Redesigning a minibinder against CyaY

The target was the iron-sulfur cluster assembly protein CyaY from Gammaproteobacteria.

Target sequence: MTDSEYAQLADNTLFAIEEAVENCSVDIDYENNGGILTLTFANMSKIVINRQPPVQQLWVASKLGGFHFNYVAGQWVSDDKQATELFTVLSQLCSAQACEPVTLTSP

Starting binder: SPLEDAAEVIEIILLMMREAVRYYLGPDAPEPKDDEERLRRIKTLIEVLANFFRQIVIVLENAEKALRRRKRR

In silico complex, binder last:
């Protein structure tokens, strides 16, 4: 994947996350600063989602740990043994941080 | 507060940087087959860390802008 294709794909993905957060039933604040997307929950905890162009990845982290995603066959998939899709991981993290069920769906 | 928000985001970025070092050079990383592969991993790690540093600067700049807006009230 070219650097330009990565940049466009990553930016579109961050926008899709913003829309999913906007459309879910739980109050989650978000702020995107230069490709760093920060989610803030009612308990003031945060999830940071950022681009990593040198490795063409998206990185997702909180104080409890993090995930790295590769774009494989049209999906962002974690590079761990679970190989979990991005919005599935985000839904799990958001549910834990919000202390209630959160489902984020890709458009 | 903008400074407290920025500090928390920066803390998370620093944790990601620590994890990056462990991922590429830590004891659980696969053994590189030769010095060429070892060098590529070090160069990749440096590029990843440089990207994180740029992100920290952005976070600080945005906190500074937010503080200026509060002072103008």
């Amino acid at each position: 994947m070219t650097d330009s294709e990565y940049a466009q794909l990553a930016d579109n993905t961050l926008f899709a996350i913003e829309e999913a957060v906007e459309n879910c039933s739980v109050d989650i604040d978000y702020e995107n600063n230069g490709g760093i997307l920060t989610l803030t929950f009612a308990n003031m905890s945060k999830i940071v989602i950022n681009r990593q162009p040198p490795v063409q990845q998206l990185w997702v982290a909180s104080k409890l740990g993090g995930f790295h995603f590769n774009y494989v066959a049209g999906q962002w998939v974690s590079d761990d043994k679970q190989a979990t899709e991005l919005f599935t991981v985000l839904s799990q993290l958001c549910s834990a941080q919000a202390c209630e069920p959160v489902t984020l769906t890709s458009p | 507060s903008p400074l407290e928000d920025a500090a928390e985001v920066i803390e998370i970025i620093l944790l990601m940087m620590r994890e990056a070092v462990r991922y590429y050079l830590g004891p659980d990383a696969p053994e590189p087959k030769d010095d060429e592969e070892r060098l590529r991993r070090i160069k990749t790690l440096i590029e990843v860390l440089a990207n994180f540093f740029r992100q920290i600067v952005i976070v600080l700049e945005n906190a500074e802008k937010a503080l200026r807006r509060r002072k103008r009230r």

All structures and outcomes here were predicted by computation, and none was measured in an experiment.

1. The first candidate made two replacements in the binder's first helix, M16R/Y24W. M16 had rested on the target's V48, W59 and A61, while Y24 only grazed target V55. The pair underperformed the starting design in silico, which remained the template. R16 hydrogen-bonded to target H68 but left V48 and W59, and W24 found no steady partner. A charged side chain may have been a poor cover for this hydrophobic patch, though the two effects were not separated.

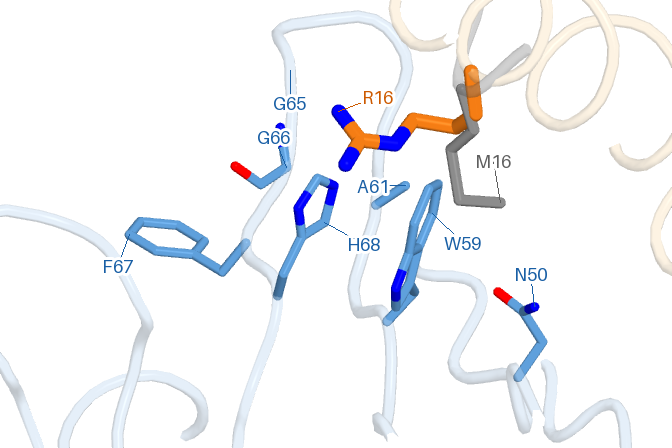
M16R near target W59, A61 and H68, with the old side chain in gray, the new one in orange and target residues in blue. These views use one predicted model apiece and draw its polar contacts as dashes; the text counts only contacts that most of the models share.

2. Y23R/N62V changed one position on each helix. Y23 had hydrogen-bonded to target D79, and N62 to target N33. This candidate outperformed the template in silico and took its place. R23 formed a salt bridge with D79 and both touched and hydrogen-bonded to target H68, while V62 still leaned on N33. Either the charge pairing or the nonpolar side chain at 62 could have supplied the gain.

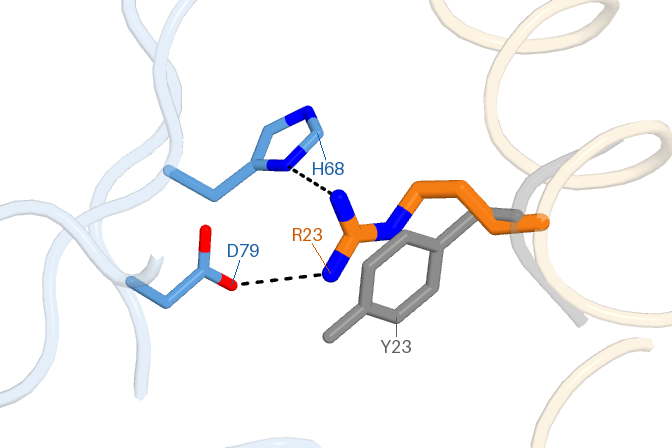
Y23R beside the target's H68 and D79.

3. Next came L15Q/E19D/Q55M/I58W. L15 had touched target K63, E19 had brushed target H68, and I58 had covered target N33 and I36. Q55 had hydrogen-bonded to the target's N50 and R51 backbone. The candidate underperformed by a wide margin in silico. The binder shifted on the target, W58 reached target E31 and T38, and Q15 and D19 made no steady contact. Methionine could not replace glutamine's hydrogen bonds, and that loss or the bulk of tryptophan may have unsettled the fit.

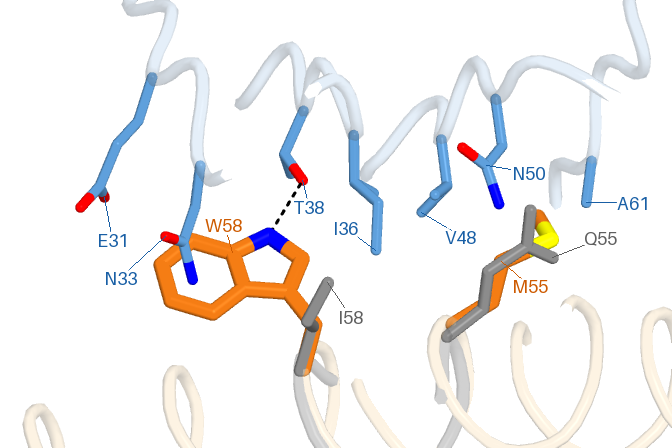
Q55M/I58W near target N33, I36, T38 and N50, with the old binder overlaid on the new pose.

4. I12Y/M16T altered the middle of the first helix, where I12 had lain against target K46, V48, A61 and S62, and M16 against target V48, N50, W59 and A61. In silico, it greatly underperformed the template. Y12 lost target A61, the shorter T16 lost target V48 and N50, and the binder's D5 and E8 lost their salt bridges. A large ring beside a shortened neighbor probably matched the target's strands poorly.

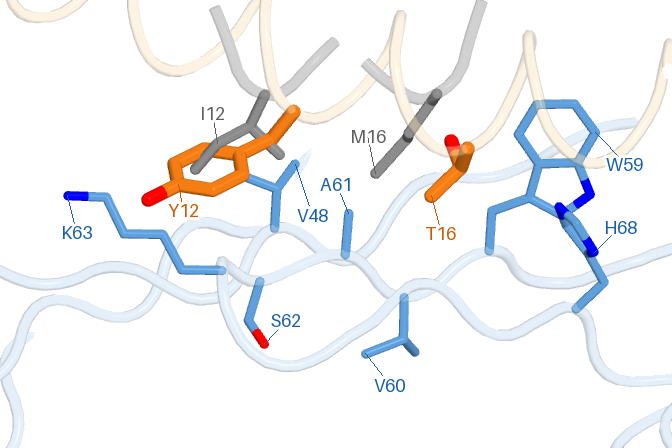
I12Y/M16T over target V48, W59, A61 and S62.

5. E8D/M16Q/E47A/A66K spanned both helices. E8 had contacted target K46 and K63, M16 the patch around target W59, and E47 target P54, while A66 had no steady partner. The combination outperformed the template in silico and was carried forward. Q16 hydrogen-bonded to target N50 while staying on W59 and A61, and K66 added a salt bridge to target E31. D8 kept the bridge to K63, and A47 stayed on P54. The two new polar links were plausible sources of the gain, but neither was tested alone.

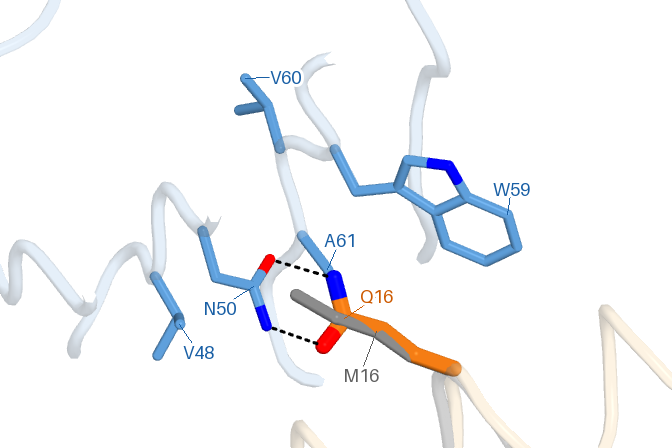
M16Q among target V48, N50, W59 and A61.

6. The next candidate was I12V/E19R/R23F/N51Y. I12 had touched five target residues, E19 and R23 had met target H68, R23 had also paired with target D79, and N51 had hydrogen-bonded to target R51 and Q52. It performed about as well as the template in silico and was not kept. V12 covered less surface, and F23 and Y51 traded polar bonds for packing. R19 gained hydrogen bonds to the target backbone at S62 and G65, perhaps offsetting those losses.

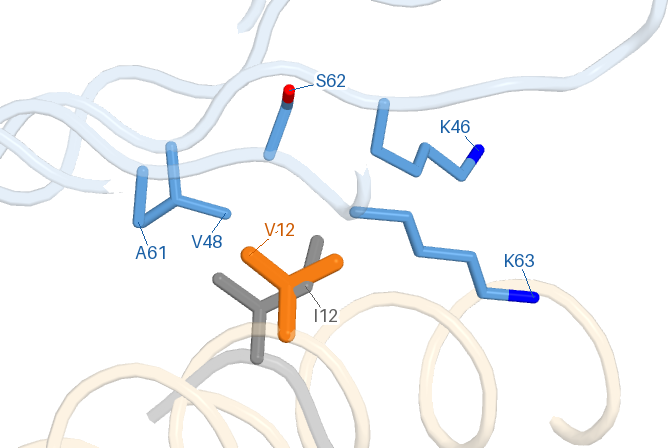
I12V with target K46, V48, A61, S62 and K63.

7. D5E/V48L lengthened two binder side chains. D5 had formed a salt bridge with target K46, and the binder's V48 had sat against target Q52 and P54. The computed result was essentially unchanged, so the template stayed. E5 preserved the bridge, and L48 added target V55 to its neighbors. Both replacements conserved the original chemistry, which likely explained the tolerance.

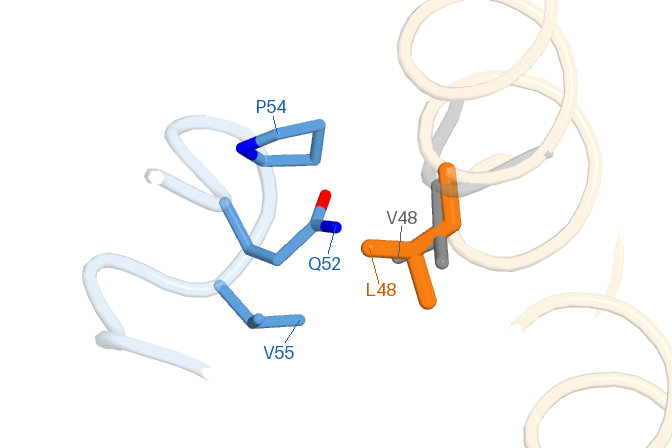
Binder V48L beside target Q52, P54 and V55.

8. I13L/F52L placed a leucine on each helix. I13 had only skimmed target N50, whereas F52 had rested on target W59. In silico the pair outperformed the template, and it became the new one. L13 remained at the fringe, L52 kept the W59 contact, and the binder's V48 now reached W59 too. A smaller side chain at 52 may have let the helix settle around the tryptophan, although I13L could also have contributed.

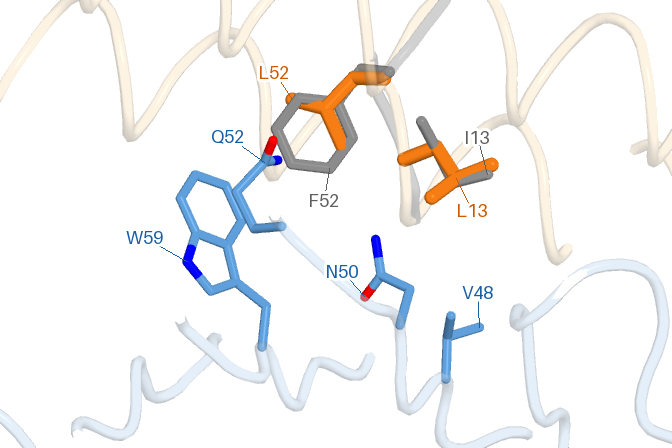
I13L/F52L near target V48, N50, Q52 and W59.

9. R23H/V48I replaced the arginine that linked to target H68 and D79 and the valine that lay on target Q52, V55 and W59. This candidate roughly matched the template in silico and was set aside. I48 held the same partners, while H23 had no steady ones. The arginine's polar links therefore seemed dispensable, unless isoleucine made up for them.

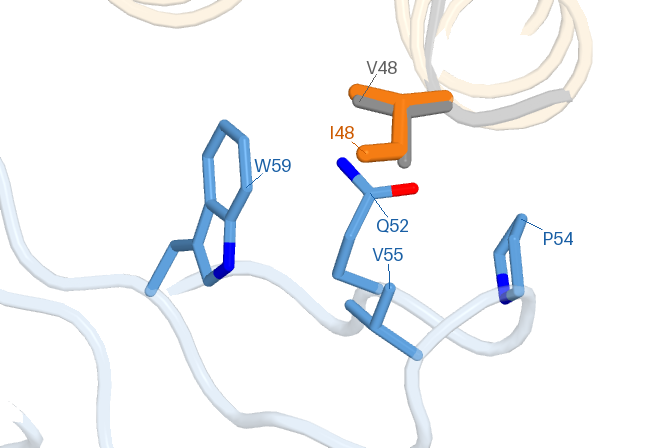
Binder V48I with target Q52, P54, V55 and W59.

10. V48A/L52A changed two residues a turn apart on the second helix. Both had contacted target W59, and the valine also met target Q52 and V55. The candidate heavily underperformed in silico. A48 still touched W59 and made a backbone hydrogen bond to Q52, but it lost V55, and A52 no longer reached W59. Two methyl groups were probably too little to bury this hydrophobic surface.

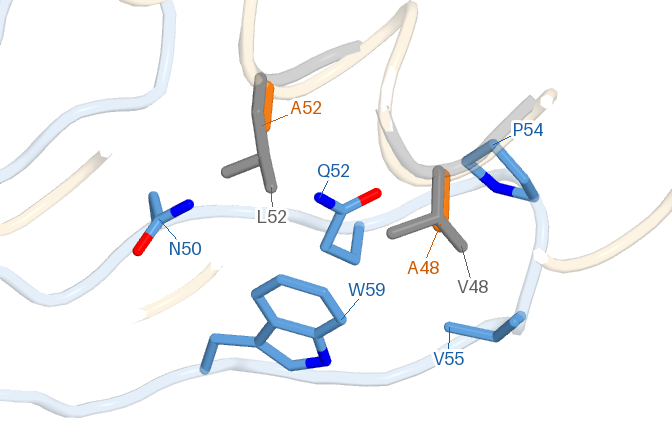
Binder V48A/L52A facing target Q52, V55 and W59.

11. D5E/E11Y altered two acidic residues on the first helix, which had formed salt bridges with target K46 and K63, respectively. Performance in silico stayed level, and the template was retained. E5 still paired with K46, while Y11 lay against K63 without a charge partnership. The bridge from position 11 appeared optional, perhaps because the binder's D8 also paired with K63.

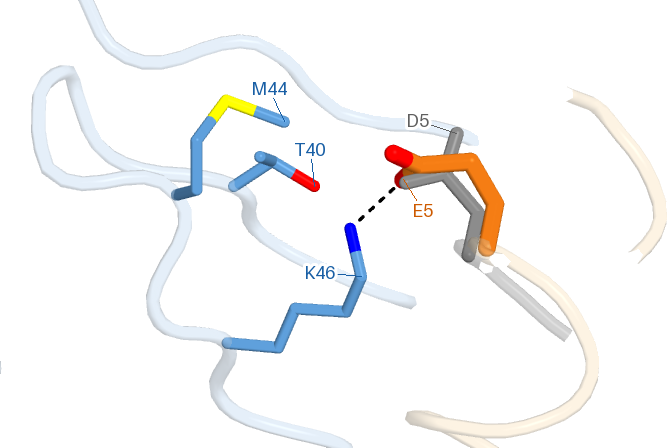
D5E near target T40, M44 and K46.

12. L25V/E37D/R54E/L67E changed four helical positions, none in steady contact with the target. It came out about even with the template in silico and was not adopted. The new side chains also stayed clear of the interface. The binder's D8 lost its bridge to target K46, but neither that nor the added negative charge seemed to matter much.

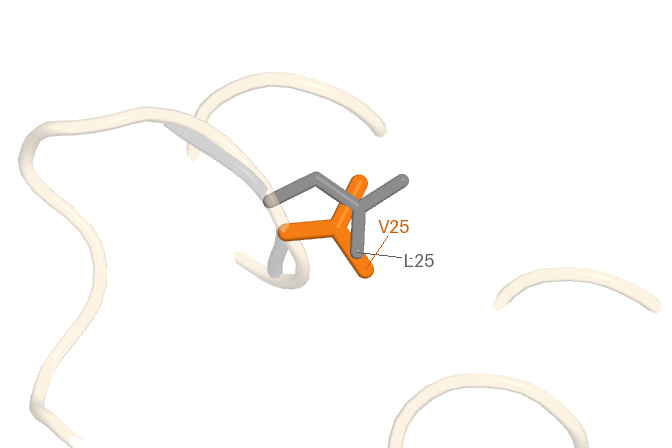
L25V, with no target residue close enough to draw.

13. V48I/L52N involved the two second-helix residues that had shared target W59. In silico it neither outperformed nor underperformed the template, which stayed. I48 spread across target Q52, P54, V55 and W59, while N52 left the tryptophan and hydrogen-bonded to Q52. Compared with the double alanine, this suggested that position 52 could turn polar if it found a partner and position 48 supplied enough hydrophobic bulk.

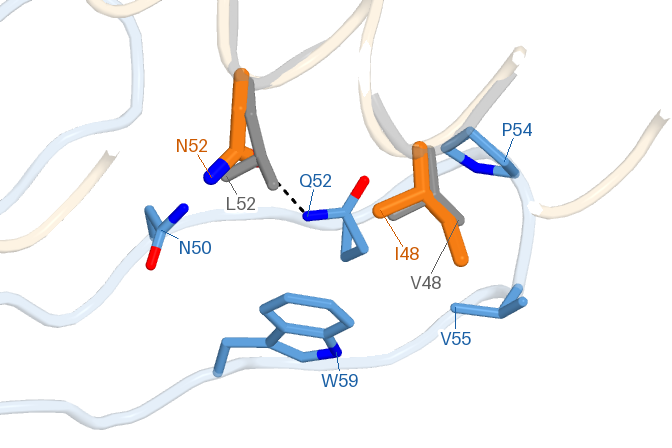
Binder V48I/L52N around target Q52, P54, V55 and W59.

14. E11D/L15A shortened two first-helix side chains that had leaned on target K63, one of them through a salt bridge. The prediction hardly moved, and the template stood. Neither D11 nor A15 kept a steady contact, and the binder's I12 also lost K63. Contacts with this loop lysine probably contributed little, as is common for flexible, solvent-exposed side chains.

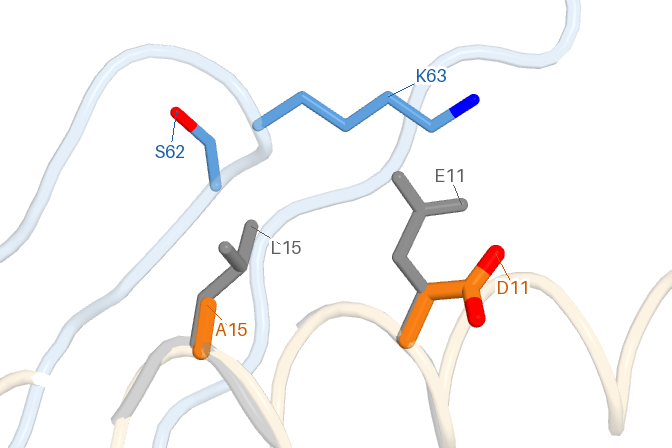
E11D/L15A beside target S62 and K63.

15. V9I/A20V/A47E/L52Y enlarged four side chains. V9 had touched target T38, K46 and V48, A47 had met target P54, and L52 had rested on target W59, which A20 only grazed. The candidate underperformed the template in silico. V20 and Y52 both contacted W59, but the binder's Q16 lost that residue and its hydrogen bond to target N50, and I9 lost target V48. Crowding around the tryptophan may have displaced Q16, though no single replacement could be blamed.

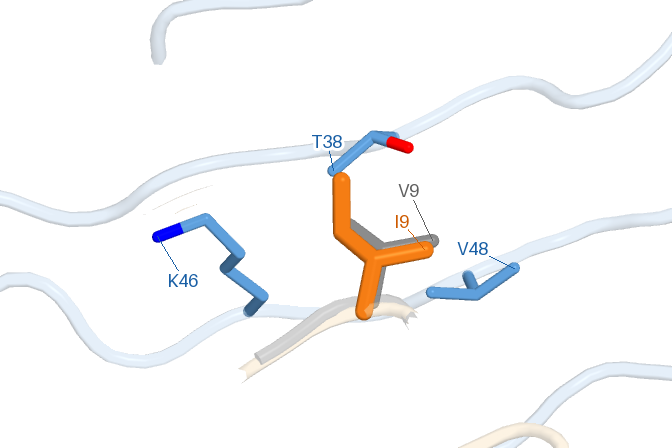
V9I near target T38, K46 and V48.

16. In D8V/I12M, the original aspartate had bridged target K46 and K63, and the isoleucine had filled the space between them, over target V48 and A61. The outcome in silico was comparable to the template, which was kept. V8 merely touched K46, while M12 held V48 and A61, gained target I47 and left S62 and K63. Preserving hydrophobic cover seemed more important here than preserving salt bridges.

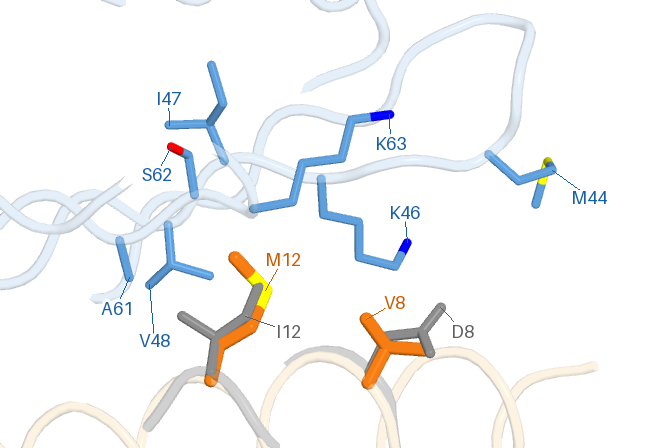
D8V/I12M with target K46, I47, V48, A61 and K63.

17. E31P/I46V/V57E/K71L changed one binder loop residue and three on the second helix, all without steady target contacts. The candidate ran level with the template in silico and was left behind. None of the new residues engaged the target, presumably because these positions lay outside the interface.

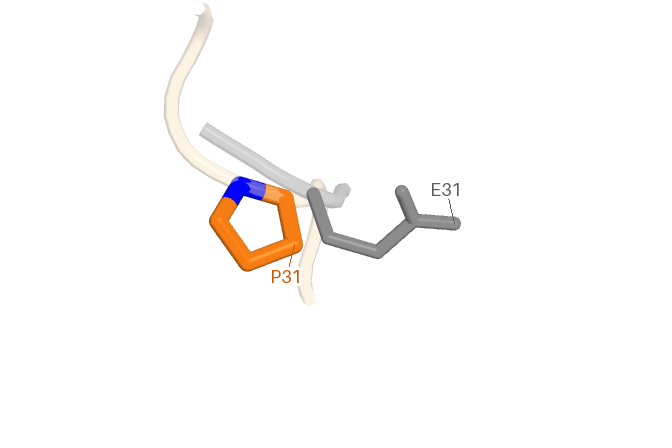
Binder E31P, with no target residue near enough to show.

18. Then came D8E/R23Y/R54K/V62A. D8 had paired with target K46 and K63, R23 had engaged target H68 and D79, V62 had touched target N33, and R54 had no steady partner. There was no clear change in silico, so the template remained. E8 lost both bridges, Y23 and K54 made no steady contact, A62 stayed on N33, and the binder's V59 reached target I36. Restoring tyrosine at no evident cost hinted that candidate 2 owed something to replacing N62, though this was not isolated.

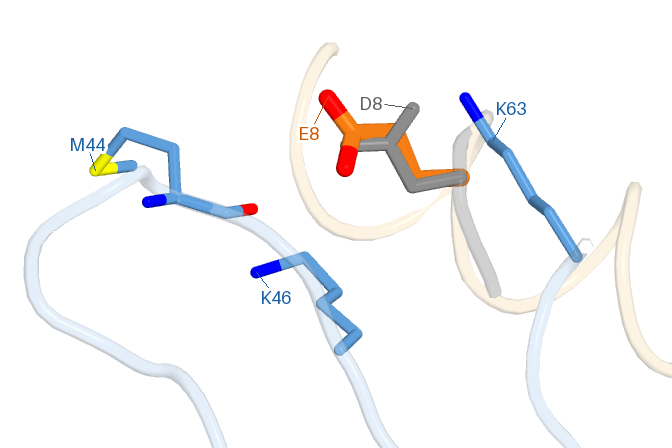
D8E near target M44, K46 and K63.

19. D5S/L13H/Y24R/A47L replaced the aspartate paired with target K46, the alanine on target P54, and two residues that only brushed the target. In silico it was on a par with the template and did not replace it. S5 gave up the salt bridge, H13 and R24 stayed marginal, and L47 still met P54. These positions probably had enough room to accept quite different chemistry.

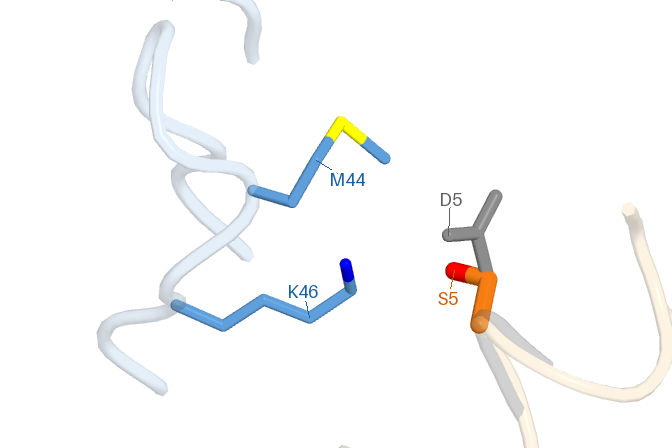
D5S beside target M44 and K46.

The best design was candidate 8, which far outperformed the starting binder in silico. It carried E8D/I13L/M16Q/Y23R/E47A/F52L/N62V/A66K, accumulated from candidates 2, 5 and 8, and its interface was predicted with confidence.

Final binder: SPLEDAADVIEILLLQMREAVRRYLGPDAPEPKDDEERLRRIKTLIAVLANLFRQIVIVLEVAEKKLRRRKRR

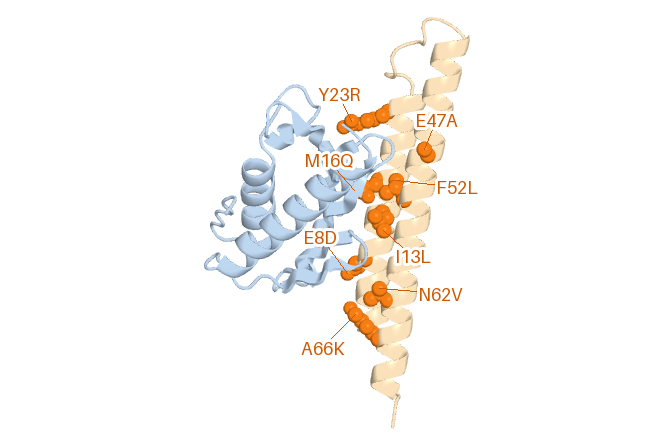
The final complex, with the target in pale blue, the binder in pale orange and side chains that differ from the start as orange spheres.

The predictions favored a binder that covered the target's V48, W59 and A61 with medium-sized side chains. On the first helix, that meant isoleucine at 12, with valine or methionine tolerated, and glutamine at 16, which could lie on the patch while hydrogen-bonding to target N50. On the second, it meant valine, isoleucine or leucine at 48 and leucine at 52, where asparagine also served alongside I48. The best design also kept Q55 hydrogen-bonded to the target's N50 and R51 backbone, with I58 and V62 against target N33.

Around that center, the favored design placed acidic residues at 5, 8 and 11 opposite target K46 and K63, R23 opposite target D79, and K66 opposite target E31. The bridges from 5, 8, 11 and 23 could each be lost with little predicted cost, while K66 was never replaced. The combinations to avoid were those that reduced both 48 and 52 to alanine, put arginine or threonine at 16, traded away Q55 while enlarging 58, or brought tyrosine to 12 or 52. Because every candidate held several replacements, these preferences were clearer for the combinations than for any one residue.